# Nanobody mutations against a Drosophila FKBP domain

The target is the FKBP-type PPIase domain of the 39 kDa FK506-binding nuclear protein from Drosophila melanogaster.

Target sequence: GKRVSVYYIGRLQSNNKTFDSLLKGKPFKFALGGGEVIKGWDVGVAGMKVGGKRVITCPPHMAYGARGAPPKIGPNSTLVFEVELKAVH

Starting nanobody, numbered sequentially along the chain: DVQLVESGGGLVQAGGSLRLSCAASGFSVSKYFMYWGRQAPGKGREWVSGIDPSDGETAYAKSVKGRFTISRDNAKNTLYLQMNNLKPEDTALYYCARYKLLIVGSEYWGQGTQVTVSS

Structure prediction before any mutation:
Amino acid sequence: GKRVSVYYIGRLQSNNKTFDSLLKGKPFKFALGGGEVIKGWDVGVAGMKVGGKRVITCPPHMAYGARGAPPKIGPNSTLVFEVELKAVH
Amino acid sequence: DVQLVESGGGLVQAGGSLRLSCAASGFSVSKYFMYWGRQAPGKGREWVSGIDPSDGETAYAKSVKGRFTISRDNAKNTLYLQMNNLKPEDTALYYCARYKLLIVGSEYWGQGTQVTVSS
């Protein structure tokens, strides 16, 4: 349904390395539950309150699966995100 | 309009080299994850090599590492794949693609260029 804006840090569970982050400036905006982002985010961001922070652990089937997203994300990677909900639109 | 046009394919003997080009329009190659994939007859698509837009980090499939080199020229908005020591199993339709991390459906790919490696 609604569009949301977030800041986030994404890390590989296996070695705790950050593969992506957005902590300032224009937040990342997407339609929650709309399939615009990986499944783990559509599920994990649901029900957050504005100003809230959540740790979302995405197993491979809710992220990039066996293919990964090289070079940063290898096959069958579990991803850990810290997500801050900045706004609902 | 997003467009990716591959070129540089052809027939080459085993052990030879080819350089593939991917001319992009409608977006900047420096702002997307870019990759080369390939599809051999009767097989699924295989990821070959990719480049991260933020730091230029490159990665390669095990089968091509040490033989293939991905690069980009941001001024020409073009992605390249230098293929050395080619083998018959490298025979495939080679295509370039772009995507944004996290965003489903952001992947767009070209029609590809054929590489045929004779033994």

All structures and binding outcomes here are computed predictions, and none has been measured.

## Round 1: F33E, Y35E, T58M and Y99M

Would these mutations disrupt binding?

Result: Yes, predicted binding weakens, so the starting design remains the template, the best design so far.

Originally, binder Phe33 rests on target Pro71, while binder Tyr99 lies against target Ala69 and hydrogen-bonds to the target's Pro70 backbone. Binder Tyr35 and Thr58 only graze the surface. The variant cannot be placed reliably, and no single mutation can be blamed.

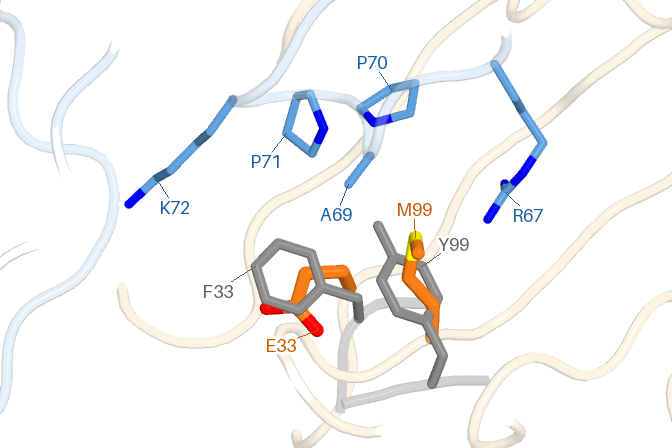
Y99M and F33E near target Arg67 and Ala69 to Lys72, with old side chains gray, new ones orange and target residues blue. Here and below, any dashes link polar atoms that lie close in one sampled model; the text goes by what most predictions agree on, which may be fewer bonds.

## Round 2: V29F and I103R

Does this variant gain or lose affinity?

Result: It gains slightly in predicted affinity and becomes the template.

In CDR3, Arg103 keeps isoleucine's contact with target Phe28 and adds a hydrogen bond to the target's Lys29 backbone. Binder Leu102 also reaches target Phe28. Arginine's long stem and polar tip plausibly suit this spot, although V29F, which makes no steady contact, could contribute indirectly.

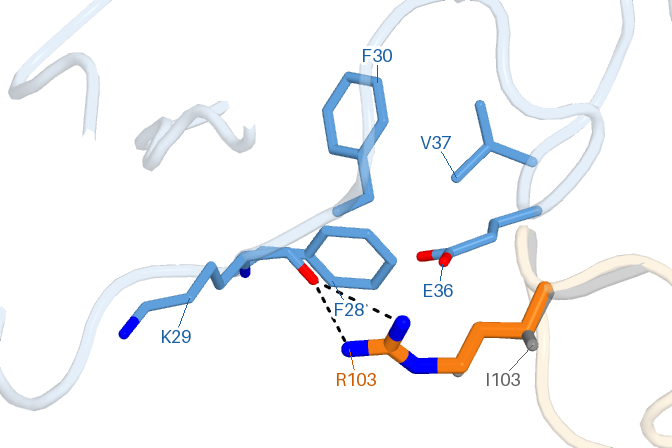
I103R beside target Phe28, Lys29 and Phe30.

## Round 3: Y99S

Does Y99S damage binding?

Result: It does; modelled binding suffers greatly, and the template stays.

The template's Tyr99, in CDR3, packs against target Ala69 and hydrogen-bonds to the backbone of target Ala69 and Pro70. Serine keeps a hydroxyl but is probably too short to deliver it there. No dependable pose emerges.

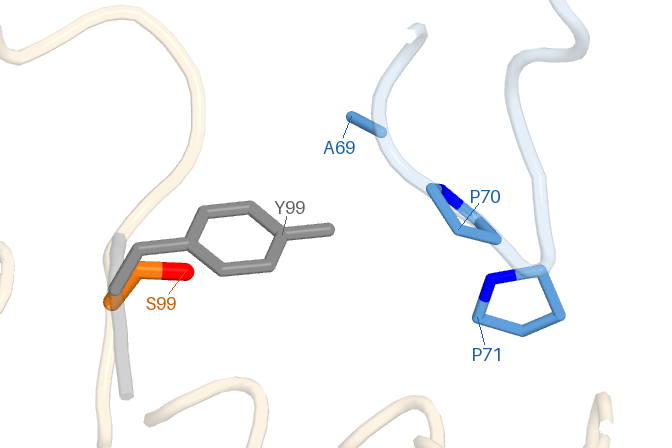
Y99S beside target Ala69, Pro70 and Pro71.

## Round 4: Y99H

Would histidine at this position disrupt binding?

Result: Yes, binding is predicted to weaken, so Tyr99 is kept.

Binder His99 only brushes target Ala69 and Pro70, suggesting that its smaller ring lacks tyrosine's reach. New contacts elsewhere, including a salt bridge from binder Arg103 to target Glu36, do not make up the difference.

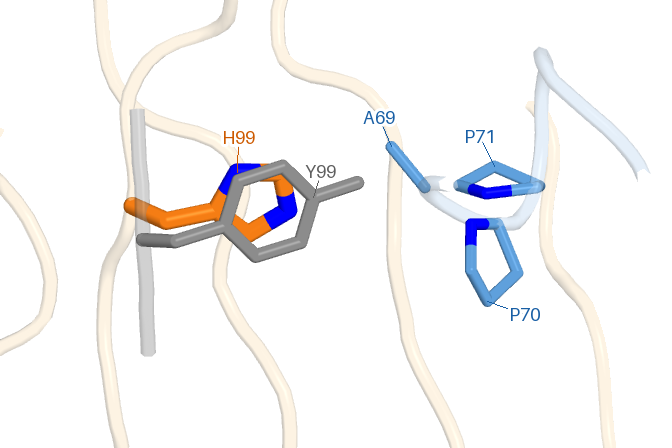
Y99H beside target Ala69, Pro70 and Pro71.

## Round 5: S28T, K31D, F33N and Y99P

Does this combination raise or lower affinity?

Result: Computed affinity falls sharply, and the template is unchanged.

Binder Ser28 and Lys31 have no steady contacts to lose, whereas Phe33 leans on target Pro71 and Lys72. Proline cannot supply the side-chain hydrogen bonds of binder Tyr99 and may distort CDR3. With several changes and no reliable pose, the cause remains uncertain.

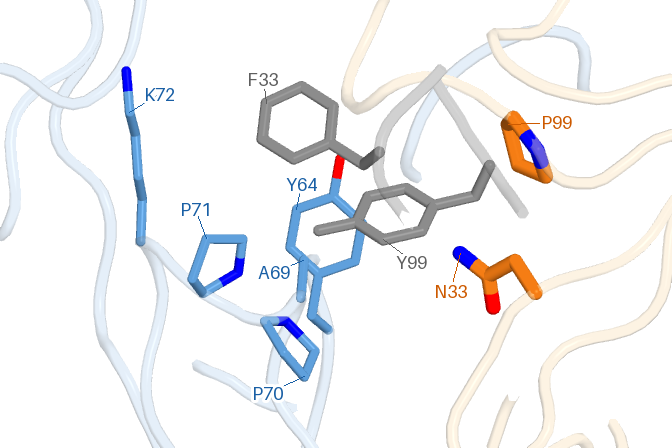
Y99P and F33N near target Tyr64 and Ala69 to Lys72.

## Round 6: D55Q and R103I

Does this pair harm binding?

Result: It does; predicted binding slips slightly, and neither mutation is kept.

Neutral Gln55 in CDR2 loses aspartate's salt bridge to target Lys72. Binder Ile103 still meets target Phe28 but gives up the hydrogen bond to target Lys29, and binder Leu102 loses its contact with target Phe28. Either mutation could explain the decline.

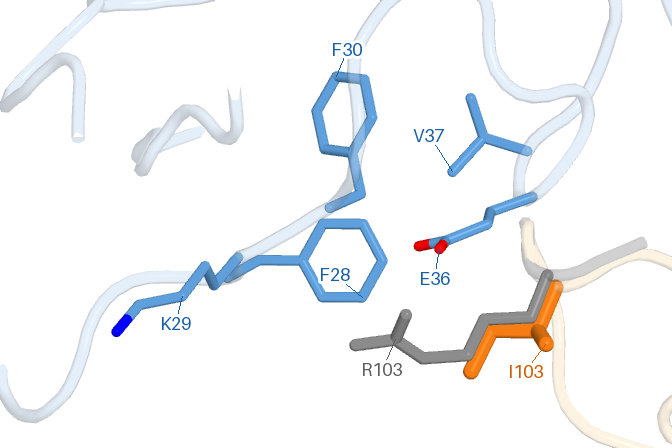
R103I beside target Phe28, Lys29 and Phe30.

## Round 7: D52F and S54K

Would these CDR2 mutations disrupt binding?

Result: Yes, modelled binding is weaker, and the template stands.

Binder Asp52 sits against target Pro71 and Lys72, pairing with the lysine's charge, while binder Ser54 has no steady partner. Bulky, uncharged phenylalanine cannot form that salt bridge. This is a plausible cause, though the variant has no trustworthy pose to confirm it.

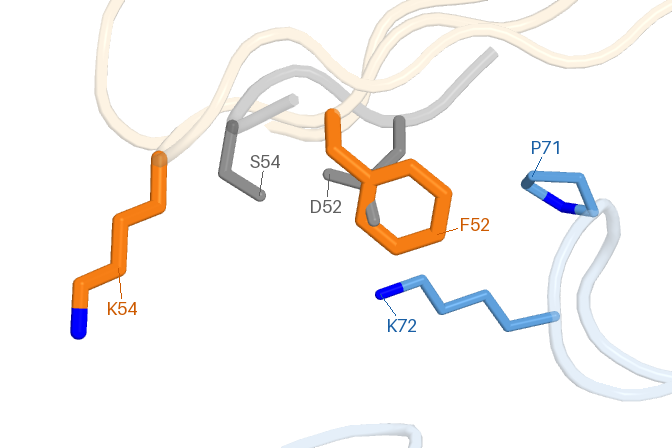
D52F and S54K with target Pro71 and Lys72.

## Round 8: S28T and Y99H

Does this variant gain or lose affinity relative to the template?

Result: It loses predicted affinity and is set aside.

No convincing bound arrangement emerges. Binder Ser28 has no steady contact, and Y99H is unfavorable alone, so losing tyrosine's hold on target Ala69 and Pro70 is the likelier explanation.

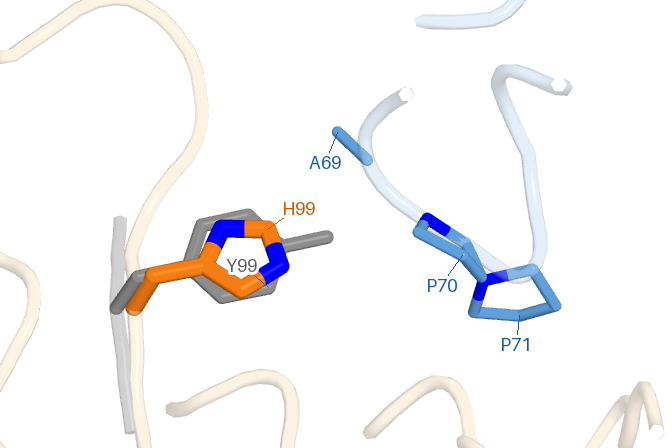
Y99H with target Ala69, Pro70 and Pro71.

## Round 9: S54K

Does S54K alone damage binding?

Result: It doesn't; predicted binding improves, and this becomes the template.

Where serine has no lasting contact, binder Lys54 forms a salt bridge with target Asp20. Its length and positive charge appear to give CDR2 another anchor. This also points to D52F as the likely problem in round 7.

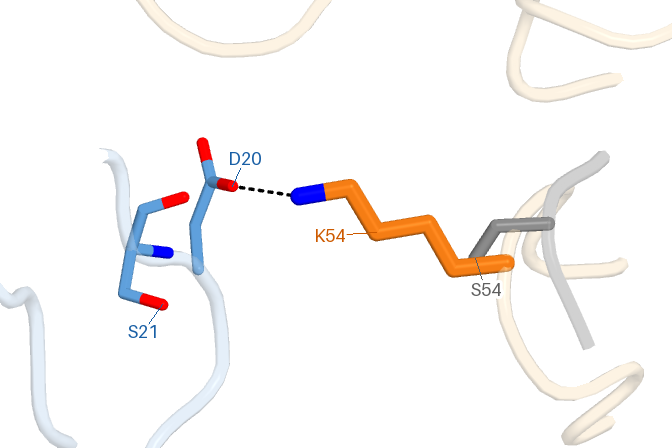
S54K beside target Asp20 and Ser21.

## Round 10: S28T, F33N, E57A and Y99H

Would this set disrupt binding?

Result: No, computed binding looks about the same, and the template is retained.

Binder Ala57 loses glutamate's salt bridges to target Lys17 and Lys72. Binder Asn33 and His99 only skim the target's Ala69 to Pro71 stretch, and binder Thr28 has no steady contact. The contacts do not explain why these losses are tolerated.

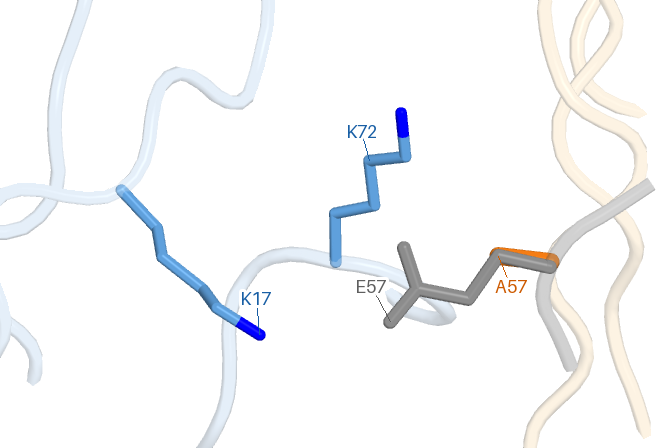
E57A beside target Lys17 and Lys72.

## Round 11: E57A

Does E57A by itself raise or lower affinity?

Result: It lowers predicted affinity slightly and is not adopted.

Alanine cannot pair with target Lys17 or Lys72, and binder Phe33, Asp52 and Tyr99 also lose some contact with the target's Ala69 to Lys72 loop. The cost may be small because binder Asp52 and Asp55 offer target Lys72 other acidic partners.

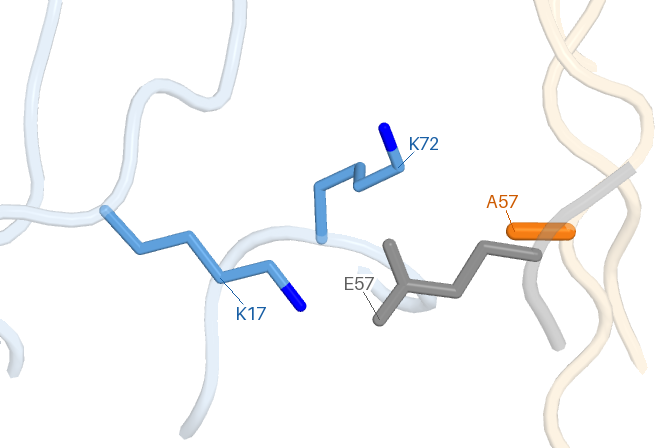
E57A with target Lys17 and Lys72.

## Round 12: E57A and Y99H

Do these mutations together damage binding?

Result: They do; expected binding suffers severely, so the template stays.

The variant cannot be positioned with confidence. Removing binder Glu57's salt bridges and Tyr99's hydrogen bonds may loosen both ends of the target's Ala69 to Lys72 loop. Yet round 10 tolerates the same pair alongside S28T and F33N, so the cost depends on context.

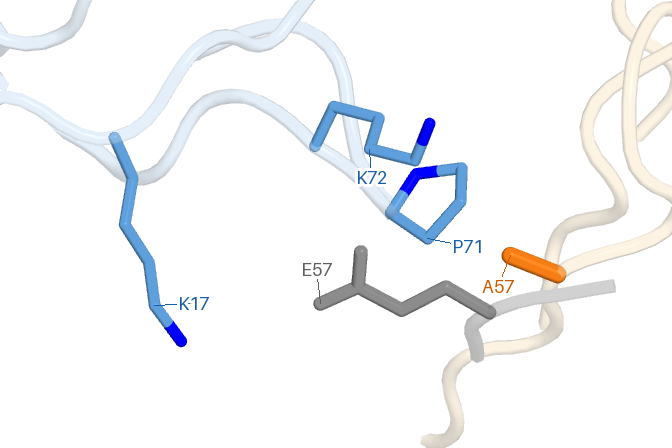
E57A near target Lys17, Pro71 and Lys72.

## Round 13: V104H

Would V104H disrupt binding?

Result: No, predicted binding looks undisturbed. The template keeps Val104.

Both residues lie against target Glu36 and Val37 and form a backbone-to-backbone hydrogen bond with that glutamate. Histidine adds packing with target Gly35 and Ile38 and a hydrogen bond to the target's Val37 backbone. However, binder Lys54 loses its salt bridge to target Asp20, perhaps cancelling the gain.

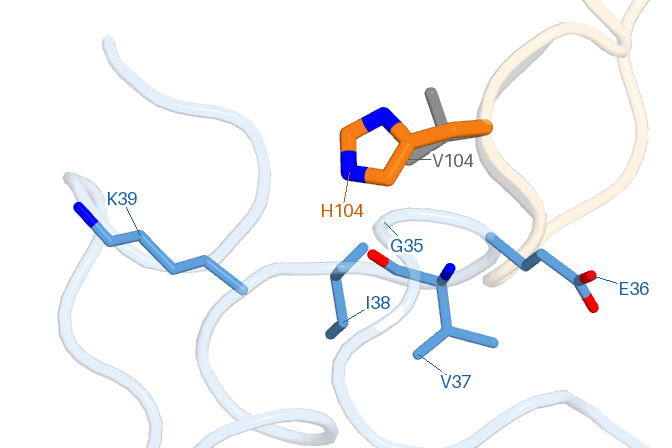
V104H beside target Gly35 to Lys39.

## Round 14: S28T, F33N, P53A and E57A

Does this variant gain or lose affinity?

Result: It gains predicted affinity and becomes the template.

Binder positions 28 and 53 have no steady contact before or after. Binder Asn33 gives up packing against target Pro71 and Lys72, and binder Ala57 gives up the salt bridges, so contacts do not explain the gain. Replacing Pro53 might let CDR2 settle differently, but no mutation can take sole credit.

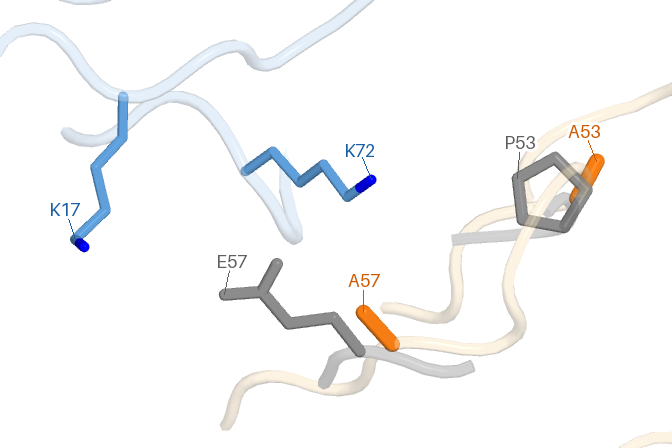
E57A and P53A with target Lys17 and Lys72.

## Round 15: L101V

Does L101V damage binding?

Result: It does; modelled binding suffers, and Leu101 stays.

In CDR3, Leu101 packs against target Asp20 and Tyr64. Valine keeps the first contact but trades target Tyr64 for Phe19. Leucine's extra length probably fits this space better.

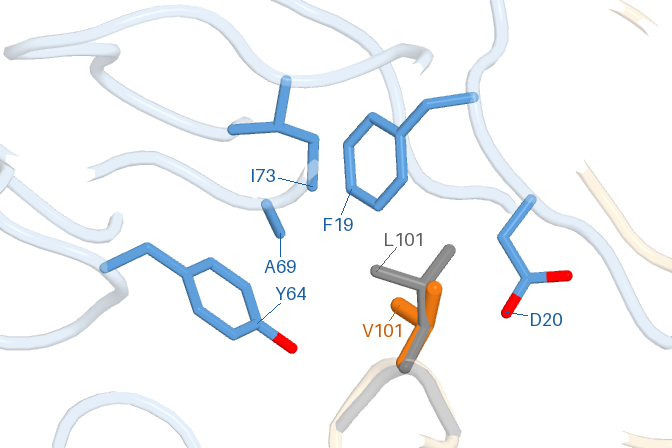
L101V near target Phe19, Asp20 and Tyr64.

## The resulting design

The best design comes from round 14 and carries S28T, V29F, F33N, P53A, S54K, E57A and I103R. It is predicted to bind far better than the start, with moderate confidence in the modelled interface.

Final sequence: DVQLVESGGGLVQAGGSLRLSCAASGFTFSKYNMYWGRQAPGKGREWVSGIDAKDGATAYAKSVKGRFTISRDNAKNTLYLQMNNLKPEDTALYYCARYKLLRVGSEYWGQGTQVTVSS

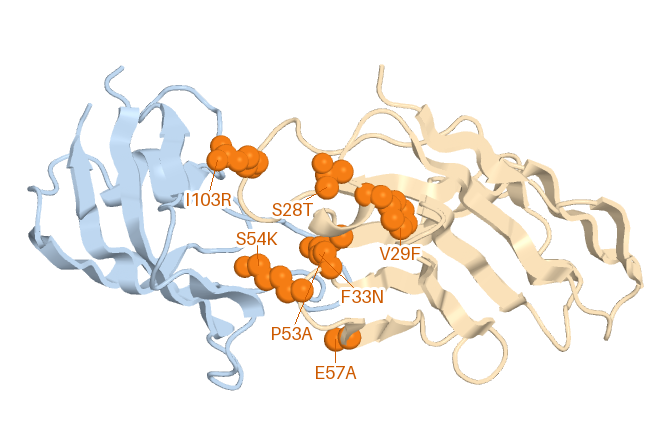
The whole final complex, with the target pale blue, the binder pale orange and side chains that differ from the start as orange spheres.

## What this target wants

The predictions favor a largely hydrophobic CDR3 secured by hydrogen bonds to the target's backbone. Binder Leu102, never varied, sits among target Tyr8, Phe28, Ile38, Trp41 and Phe81. Beside it, leucine is preferred to valine at 101, arginine may have a slight edge at 103, and valine or histidine serves at 104. Tyrosine is favored at 99, where it reaches target Ala69 and Pro70.

Around this core, the models favor complementary charges: binder Lys54 with target Asp20, binder Asp52 and Asp55 with target Lys72, and the untested binder Glu107 with target Arg67. Binder Tyr35 and Trp47 provide aromatic packing for target Pro70.

The predictions argue against smaller residues at binder position 99, shortening Leu101 and, probably, a bulky neutral residue at 52. Binder Phe33 and Glu57 are dispensable in some combinations, so a mutation is best judged together with its neighbors.